# Substitutions in a minibinder directed at the *Burkholderia ambifaria* UPF0303 protein BamMC406_1480

Target sequence: MDIAHDLQSIGAQEQALVFPHFDPARAWALGNRMHALATARGHAIAIDIVTFGQPLFYAALAGATPDNADWVRRKRNVVAHFRRSSYAIGLRMQQAGASLADKHGLPLSDYSPHGGSFPLTVAGAGVIGSITASGLPQRADHEFVVEALCAELGQDYAALALARS

Starting minibinder, 69 residues: MNIKEEKSKFSDEEIEEVKKSFEEVDKKFPDLIILVITENAIIFSLIGLVSPSDEFYEEFLKLAQFGNF

Computed backbone of the complex, before any changes:
């Protein structure tokens, strides 16, 4: 595993995966795309799309648990605070040998720096929310969201995907 | 009340429980949320215009924890 390379790749993902506009109708479309993708792959996950302070779409696929909902909440809190994907923040903490609690004073009971939450970025407005999946290993949760965003935005996932680990 | 229900993998008991939970929230915030039950998912989505409020967000989040049976 190459943390520096992964951080570079995630930075490219965050720069590329930007919406020209976003509203509840767009969240419905993205959420259903994520539902369809998860169904095709047999994933038992929770899916969450919010703007900061406003829920737009939530799905619990069969087999998802209350732990998945709590992971969703804690992952999206990282995006809200840092305006970066939860996986990027987790890799930065791993690289620094530190925890969010020690380095940033953010309790792990409310902040989970684990892959699966991705910044909802709108051109001209910046990061306004998050798109989150929970229920897979963290790298897979992160890449699931990225793949769904690539499909929604017409971007080439093969070009943006993280290297196989 | 906005409910769309397909045949699903969820038991009758699970569906009844989620509908009861949804009904309580819909009484407080009429016509803002749709419940969709698909073959393999329970979905809550915003369908109305709402100003952000802590009360609404907290009630929606209570629904989002609904998926463990």
């Amino acid at each position: 595993m190459d943390i520096a390379h992964d951080l570079q790749s995630i930075g490219a993902q965050e720069q590329a995966l930007v919406f020209p506009h976003f509203d509840p109708a767009r969240a419905w479309a993205l959420g259903n795309r994520m539902h369809a993708l998860a169904t095709a792959r047999g994933h038992a996950i929770a899916i969450d799309i919010v703007t900061f302070g406003q829920p737009l779409f939530y799905a619990a696929l069969a087999g998802a648990t209350p732990d998945n909902a709590d992971w969703v909440r804690r992952k999206r809190n990282v995006v809200a605070h840092f305006r970066r994907s939860s996986y990027a923040i987790g890799l930065r903490m791993q690289q620094a040998g530190a925890s969010l609690a020690d380095k940033h004073g953010l309790p792990l009971s409310d902040y989970s720096p684990h892959g699966g939450s991705f910044p909802l970025t709108v051109a001209g407005a910046g990061v306004i929310g998050s798109i989150t999946a929970s229920g897979l290993p963290q790298r897979a949760d992160h890449e699931f969201v990225v793949e769904a965003l690539c499909a929604e935005l017409g971007q080439d996932y093969a070009a943006l995907a993280l290297a196989r680990s | 009340m906005n409910i769309k229900e397909e045949k699903s993998k969820f038991s009758d008991e699970e569906i009844e429980e989620v509908k009861k939970s949804f009904e309580e929230v819909d009484k407080k915030f009429p016509d803002l949320i749709i419940l969709v039950i698909t073959e393999n998912a329970i979905i809550f989505s915003l369908i109305g215009l709402v100003s952000p409020s802590d009360e609404f967000y907290e009630e929606f989040l209570k629904l989002a924890q609904f998926g463990n049976f």

The site centered on a target strand running from Gln54 to Leu61. The binder's third strand paired with it, forming backbone hydrogen bonds from Ile42, Phe44 and Leu46 to target Ala60, Tyr58 and Leu56. The preceding binder loop met a target helix at His35 and Thr39, while the binder's second helix lay over target Pro55 and Tyr58.

All structures and outcomes described here were model predictions, and none came from experiment. Each variant was compared with the best design up to that point, termed the parent sequence.

## 1. Serine in place of Leu46

Serine in place of Leu46, on the binder's third strand, was disfavored by the calculation. Leucine had rested against target Gln54 and Leu56. Serine kept the strand pairing and hydrogen-bonded to the backbone of target Pro55, but gave up the Gln54 packing, and binder Phe60 left target Tyr58. New contacts from the following loop to target Pro24 and Gln54 apparently did not compensate.

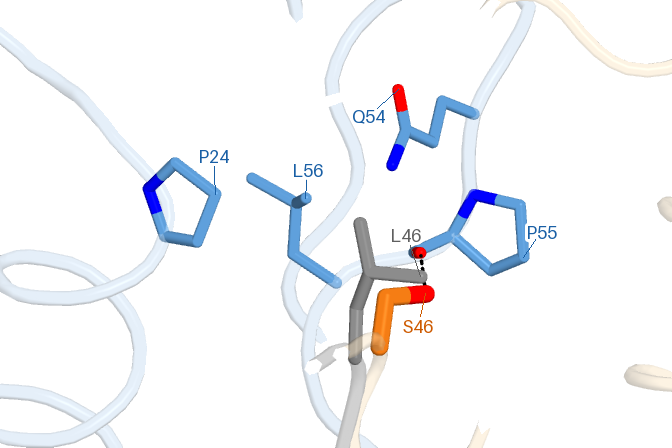
Serine (orange, new) in place of binder Leu46 (gray, old), with target Pro24, Gln54, Pro55 and Leu56 in blue. In every panel, a dashed line is a polar contact in that particular model; the text follows the consensus of the predictions, so the two can differ.

## 2. Lysine in place of Ile34

With lysine in place of Ile34, on the binder's second strand, predicted binding was essentially unchanged. Isoleucine had made no consistent contact, whereas the longer lysine reached target Trp28. Small gains and losses elsewhere may have cancelled out, and the substitution was not kept.

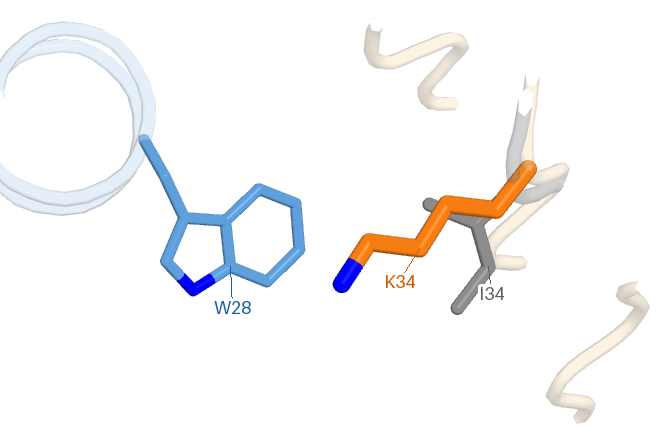
Lysine in place of binder Ile34, with target Trp28.

## 3. Tyrosine in place of Asn40

Tyrosine in place of Asn40, in the loop before the binder's third strand, was predicted to diminish binding severely. Asparagine had hydrogen-bonded to target His35 and Thr39 and, through its backbone, to target Ala62. The variant could not be placed reliably on the target, so its contacts were unknown. Plausibly, the bulky ring could not stand in for a compact amide.

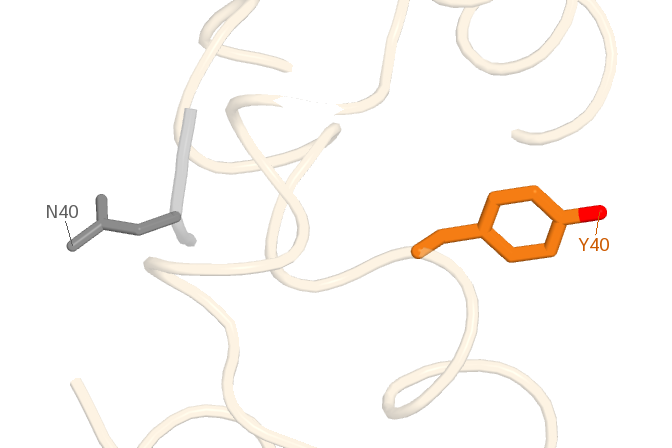
Tyrosine in place of binder Asn40, with the parent binder superimposed on the variant's pose.

## 4. Tyrosine in place of Thr38

The modelled interaction got weaker with tyrosine in place of Thr38, in the same binder loop. Both side chains lay against target His35, and the variant even added contacts elsewhere, including binder Phe69 with target Ala60. The contacts did not explain the decline.

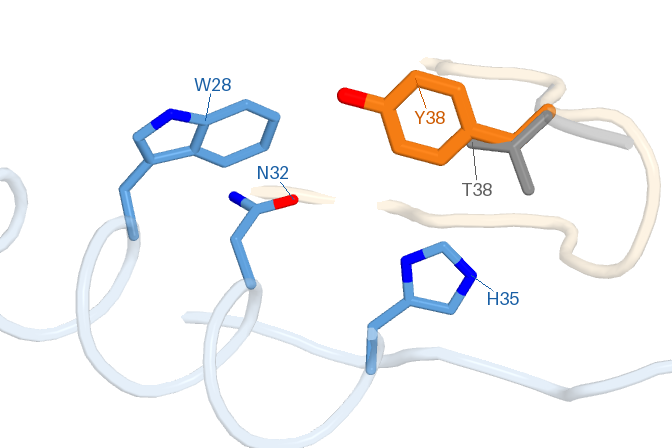
Tyrosine in place of binder Thr38, with target Trp28, Asn32 and His35.

## 5. Alanine in place of Ser45

Alanine in place of Ser45, on the binder's third strand, was slightly favored by the calculation. Serine had touched target Trp28 and hydrogen-bonded to the backbone of target Leu56. Alanine gave up that bond but sat against both Trp28 and target Phe57, suggesting that a methyl group suited these aromatic surroundings a little better. This variant became the parent sequence.

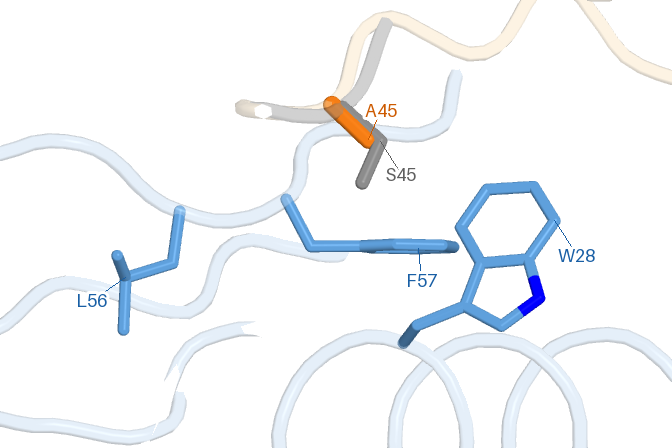
Alanine in place of binder Ser45, with target Trp28, Leu56 and Phe57.

## 6. Lysine in place of Ile34, alongside Ala45

In the new parent sequence, lysine in place of binder Ile34 made predicted binding weaker. Lysine again reached target Trp28, but binder Ala45 lost its contact with target Phe57, and binder Val50 its backbone hydrogen bond to target Gln54. Since the substitution had been neutral alongside Ser45, lysine may have disturbed the packing that alanine introduced.

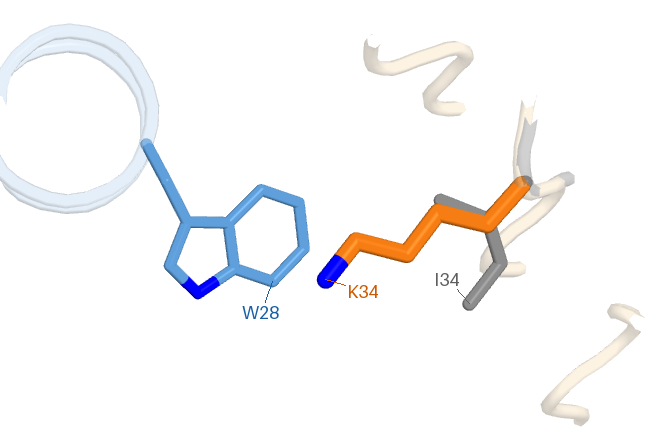
Lysine in place of Ile34 in the Ala45 binder, with target Trp28.

## 7. Threonine in place of Asn68

Threonine in place of Asn68, near the binder's C terminus, probably weakened the modelled interaction. Asparagine had hydrogen-bonded to target Tyr58 while lying against target Thr65 and Pro66. Threonine kept that packing and added target Ala64, but formed no hydrogen bond, which could account for a decline.

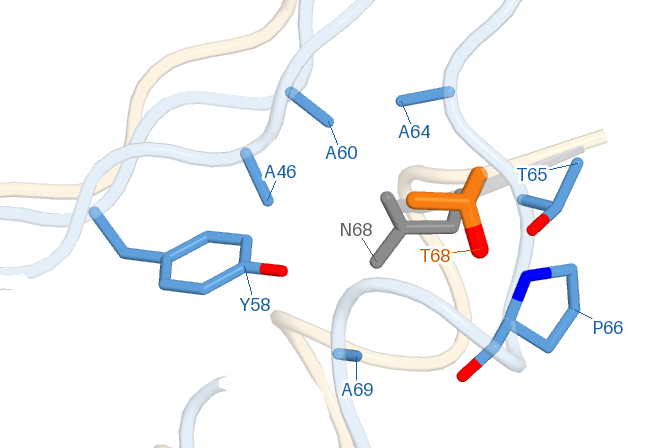
Threonine in place of binder Asn68, with target residues including Tyr58, Ala64, Thr65 and Pro66.

## 8. Serine in place of Asn68

The calculation was indifferent to serine in place of binder Asn68. Serine also lost the bond to target Tyr58, but formed another to the backbone of target Thr65. Set beside the threonine variant, this hinted that a hydrogen bond was useful here and that its partner could vary. Asn68 was retained.

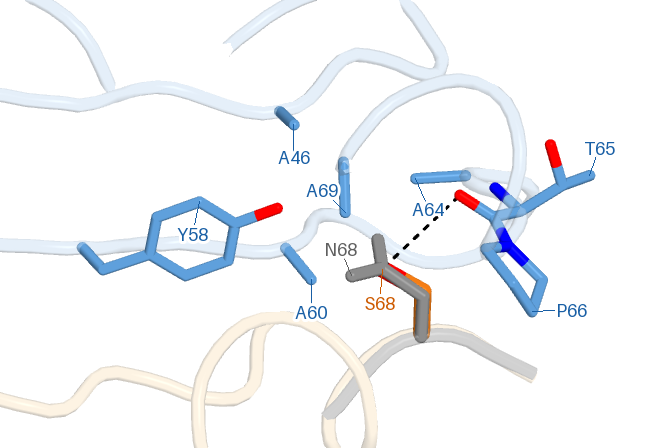
Serine in place of binder Asn68, with target residues including Tyr58, Thr65 and Pro66.

## 9. Histidine in place of Tyr57

Histidine in place of Tyr57, on the binder's second helix, left predicted binding about the same. Tyrosine had covered target Gly53, Gln54 and Pro55 and hydrogen-bonded to target Arg76. The smaller ring kept only the Gly53 and Pro55 contacts, so the others seemed dispensable. The parent sequence kept its tyrosine.

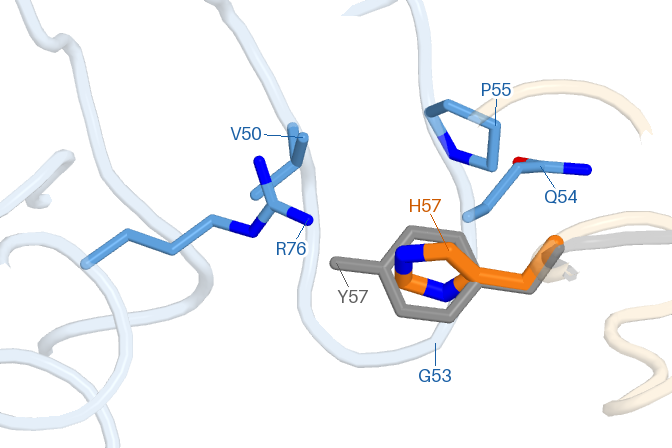
Histidine in place of binder Tyr57, with target Val50, Gly53, Gln54, Pro55 and Arg76.

## 10. Substitutions at Ile43, Phe44 and Gly67

Tryptophan in place of Ile43, leucine in place of Phe44 and isoleucine in place of Gly67 were together strongly disfavored by the calculation. On the binder's third strand, Trp43 kept isoleucine's contacts with target Phe57 and Ala59 and extended to target Trp28, Asn32 and His35, while Leu44 preserved the backbone pairing. Ile67, on the second helix, settled against target Tyr58 and Ala60, where glycine had only grazed the latter.

However, binder Thr38 and Ala41 parted from target His35, and binder Ala45 from target Phe57. The added bulk may have displaced these neighbors, although no single substitution could be held responsible.

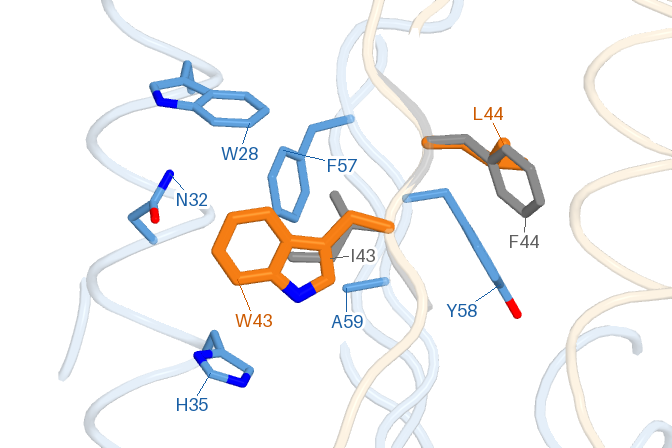
Tryptophan and leucine in place of binder Ile43 and Phe44, with target Trp28, Asn32, His35, Phe57, Tyr58 and Ala59.

## 11. Serine in place of Leu46, alongside Ala45

Serine in place of binder Leu46 was again predicted to diminish binding. This time it hydrogen-bonded to target Gln54 as well as to the Pro55 backbone. Yet leucine's packing against Gln54 was gone, and binder Phe56, Tyr57 and Phe60 lost contacts with target Pro55, Arg76 and Tyr58, respectively. In this sequence context, the polar gains seemed to come at the expense of the second helix.

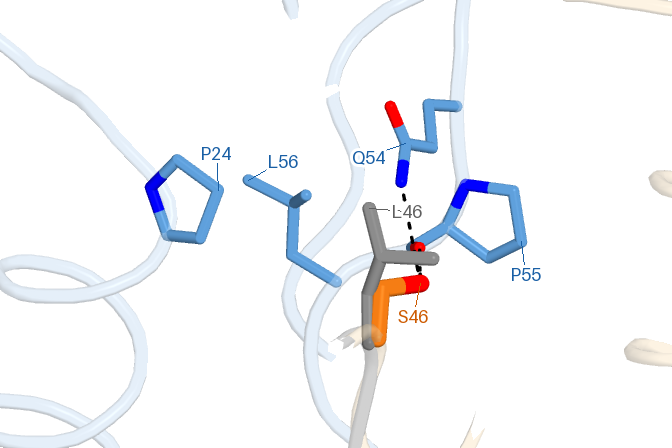
Serine in place of Leu46 in the Ala45 binder, with target Pro24, Gln54, Pro55 and Leu56.

## 12. Tryptophan in place of Ala41

With tryptophan in place of Ala41, on the binder's third strand, the modelled interaction got much weaker. Alanine had fitted against target His35 and Leu61. Tryptophan touched a broader surface and hydrogen-bonded to target His35 and Thr39, while binder Asn40 lost its bonds to both. The large ring apparently displaced an arrangement worth more than the contacts it added.

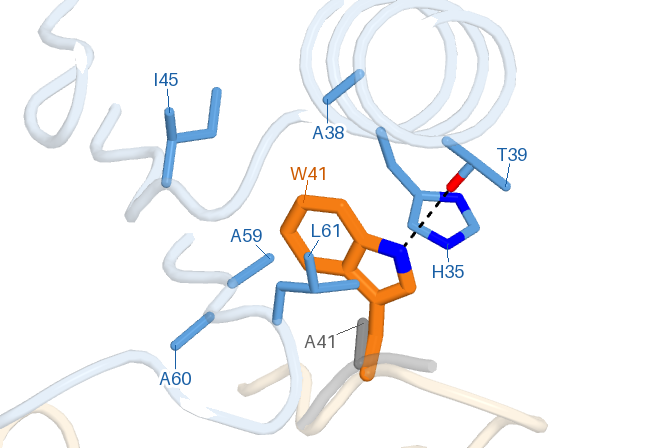
Tryptophan in place of binder Ala41, with target residues including His35, Ala38, Thr39 and Leu61.

## 13. Glutamate in place of Leu61

Glutamate in place of Leu61, on the binder's second helix, was predicted to boost binding. Leucine had only brushed target Arg76, whereas the carboxylate formed a salt bridge with it. That attraction apparently outweighed the nearby negative charge of target Asp48. Glu61 joined Ala45 in the parent sequence.

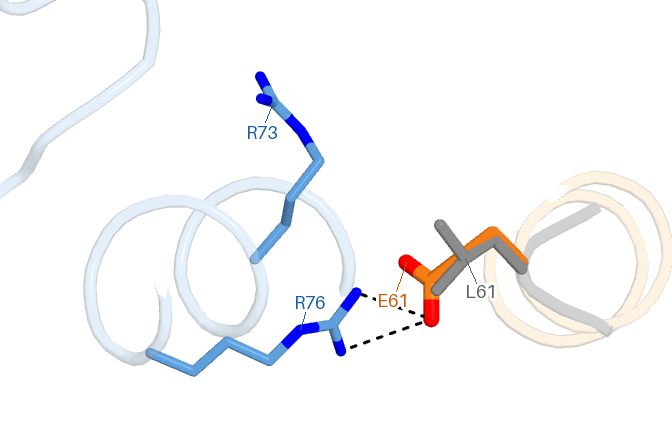
Glutamate in place of binder Leu61, with target Arg73 and Arg76.

## 14. Glutamate in place of Asn40

With glutamate in place of binder Asn40, predicted binding was weaker. The backbone bond to target Ala62 survived, but the hydrogen bonds to target His35 and Thr39 gave way to simple contact with Thr39, and binder Ala41 left His35. Glutamate is longer than asparagine and its charged side chain cannot donate a hydrogen bond, which likely made it a poorer match.

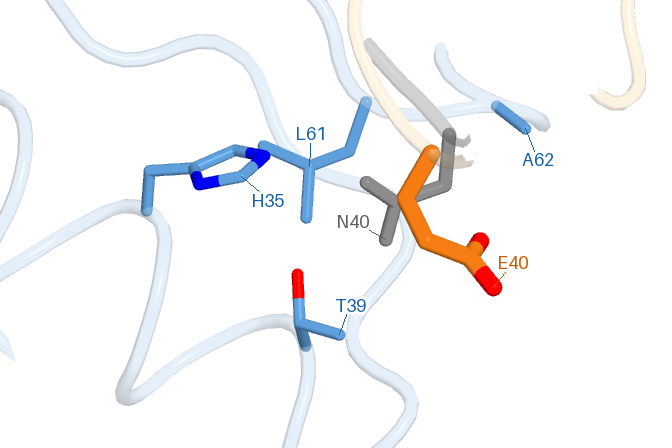
Glutamate in place of binder Asn40, with target His35, Thr39, Leu61 and Ala62.

## 15. Substitutions at Leu46, Gly48 and Ser51

Serine in place of Leu46, glutamate in place of Gly48 and proline in place of Ser51 were jointly favored by the calculation. Binder Ser46 hydrogen-bonded to target Gln54 and the Pro55 backbone. In the following loop, the Glu48 backbone bonded to target Gln54, where the parent's glycine had lacked a steady partner. Pro51 made no lasting contact, and the serine it replaced had scarcely reached Gln54. Binder Leu49 met target Pro24, and binder Phe56 and Tyr57 closed on target Gln54, although binder Phe60 again left target Tyr58.

Several of these contacts had also appeared with Ser46 alone, so they did not fully explain the gain. Proline or glutamate may have stabilized a loop shape suited to serine, but neither was tested separately, and Glu61 was now present too. All three substitutions entered the parent sequence.

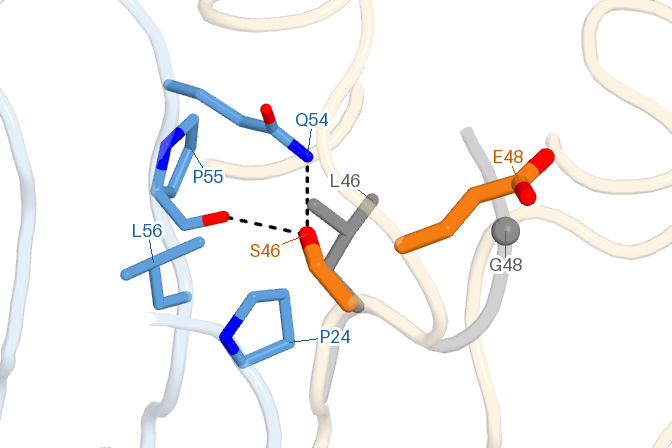
Serine and glutamate in place of binder Leu46 and Gly48, with target Pro24, Gln54, Pro55 and Leu56.

## 16. Substitutions at Ala45, Ser46 and Glu61

Serine in place of Ala45, leucine in place of Ser46 and leucine in place of Glu61 made predicted binding far weaker. Each restored a starting binder residue. Ser45 exchanged contact with target Phe57 for a bond to the Leu56 backbone, Leu46 traded hydrogen bonds to target Gln54 and Pro55 for packing, and Leu61 could not form the salt bridge with target Arg76. Binder Glu48 and Phe56 also let go of target Gln54. The individual costs could not be separated, and the parent sequence stood.

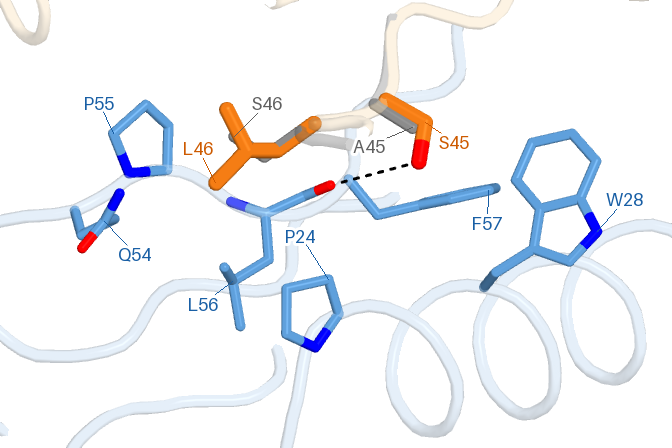
Serine and leucine in place of binder Ala45 and Ser46, with target Pro24, Trp28, Gln54, Pro55, Leu56 and Phe57.

## Final design and preferences of the site

Variant 15 was the best design overall, with predicted binding far stronger than that of the starting minibinder. It carried Ala45, Ser46, Glu48, Pro51 and Glu61, and its interface was modelled with confidence.

Final sequence: MNIKEEKSKFSDEEIEEVKKSFEEVDKKFPDLIILVITENAIIFASIELVPPSDEFYEEFEKLAQFGNF

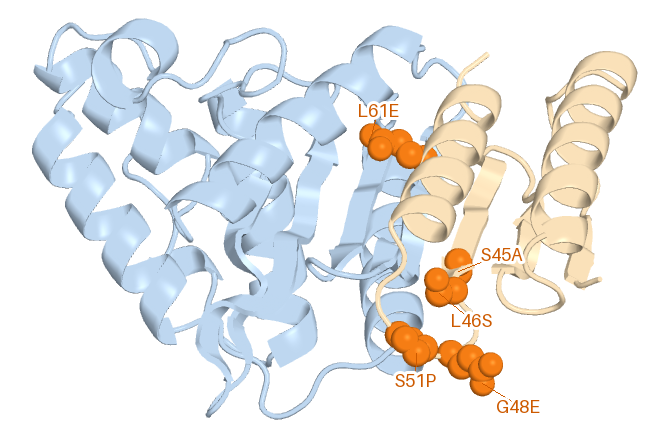
The final complex, with the target in pale blue, the binder in pale orange and side chains that differ from the start as orange spheres.

The predictions favored a binder that paired its backbone at positions 42, 44 and 46 with the target strand and kept compact side chains toward the adjacent target helix. These were asparagine at 40, bonding to target His35 and Thr39, alanine at 41 and, by a slight margin, alanine at 45 against target Trp28 and Phe57. On the binder's second helix, aromatic residues at 56, 57 and 60 covered target Pro55, and glutamate was preferred at 61, opposite target Arg76. A side chain that formed a hydrogen bond probably helped at 68.

Serine at 46 was favored only in the company of Glu48, Pro51 and Glu61, and was disfavored when introduced alone. The predictions also argued against tyrosine at 38 or 40, glutamate at 40, tryptophan at 41, lysine at 34 alongside Ala45, and the combination of Trp43, Leu44 and Ile67. Near target His35 in particular, they favored preserving the existing fit over adding contacts with larger side chains.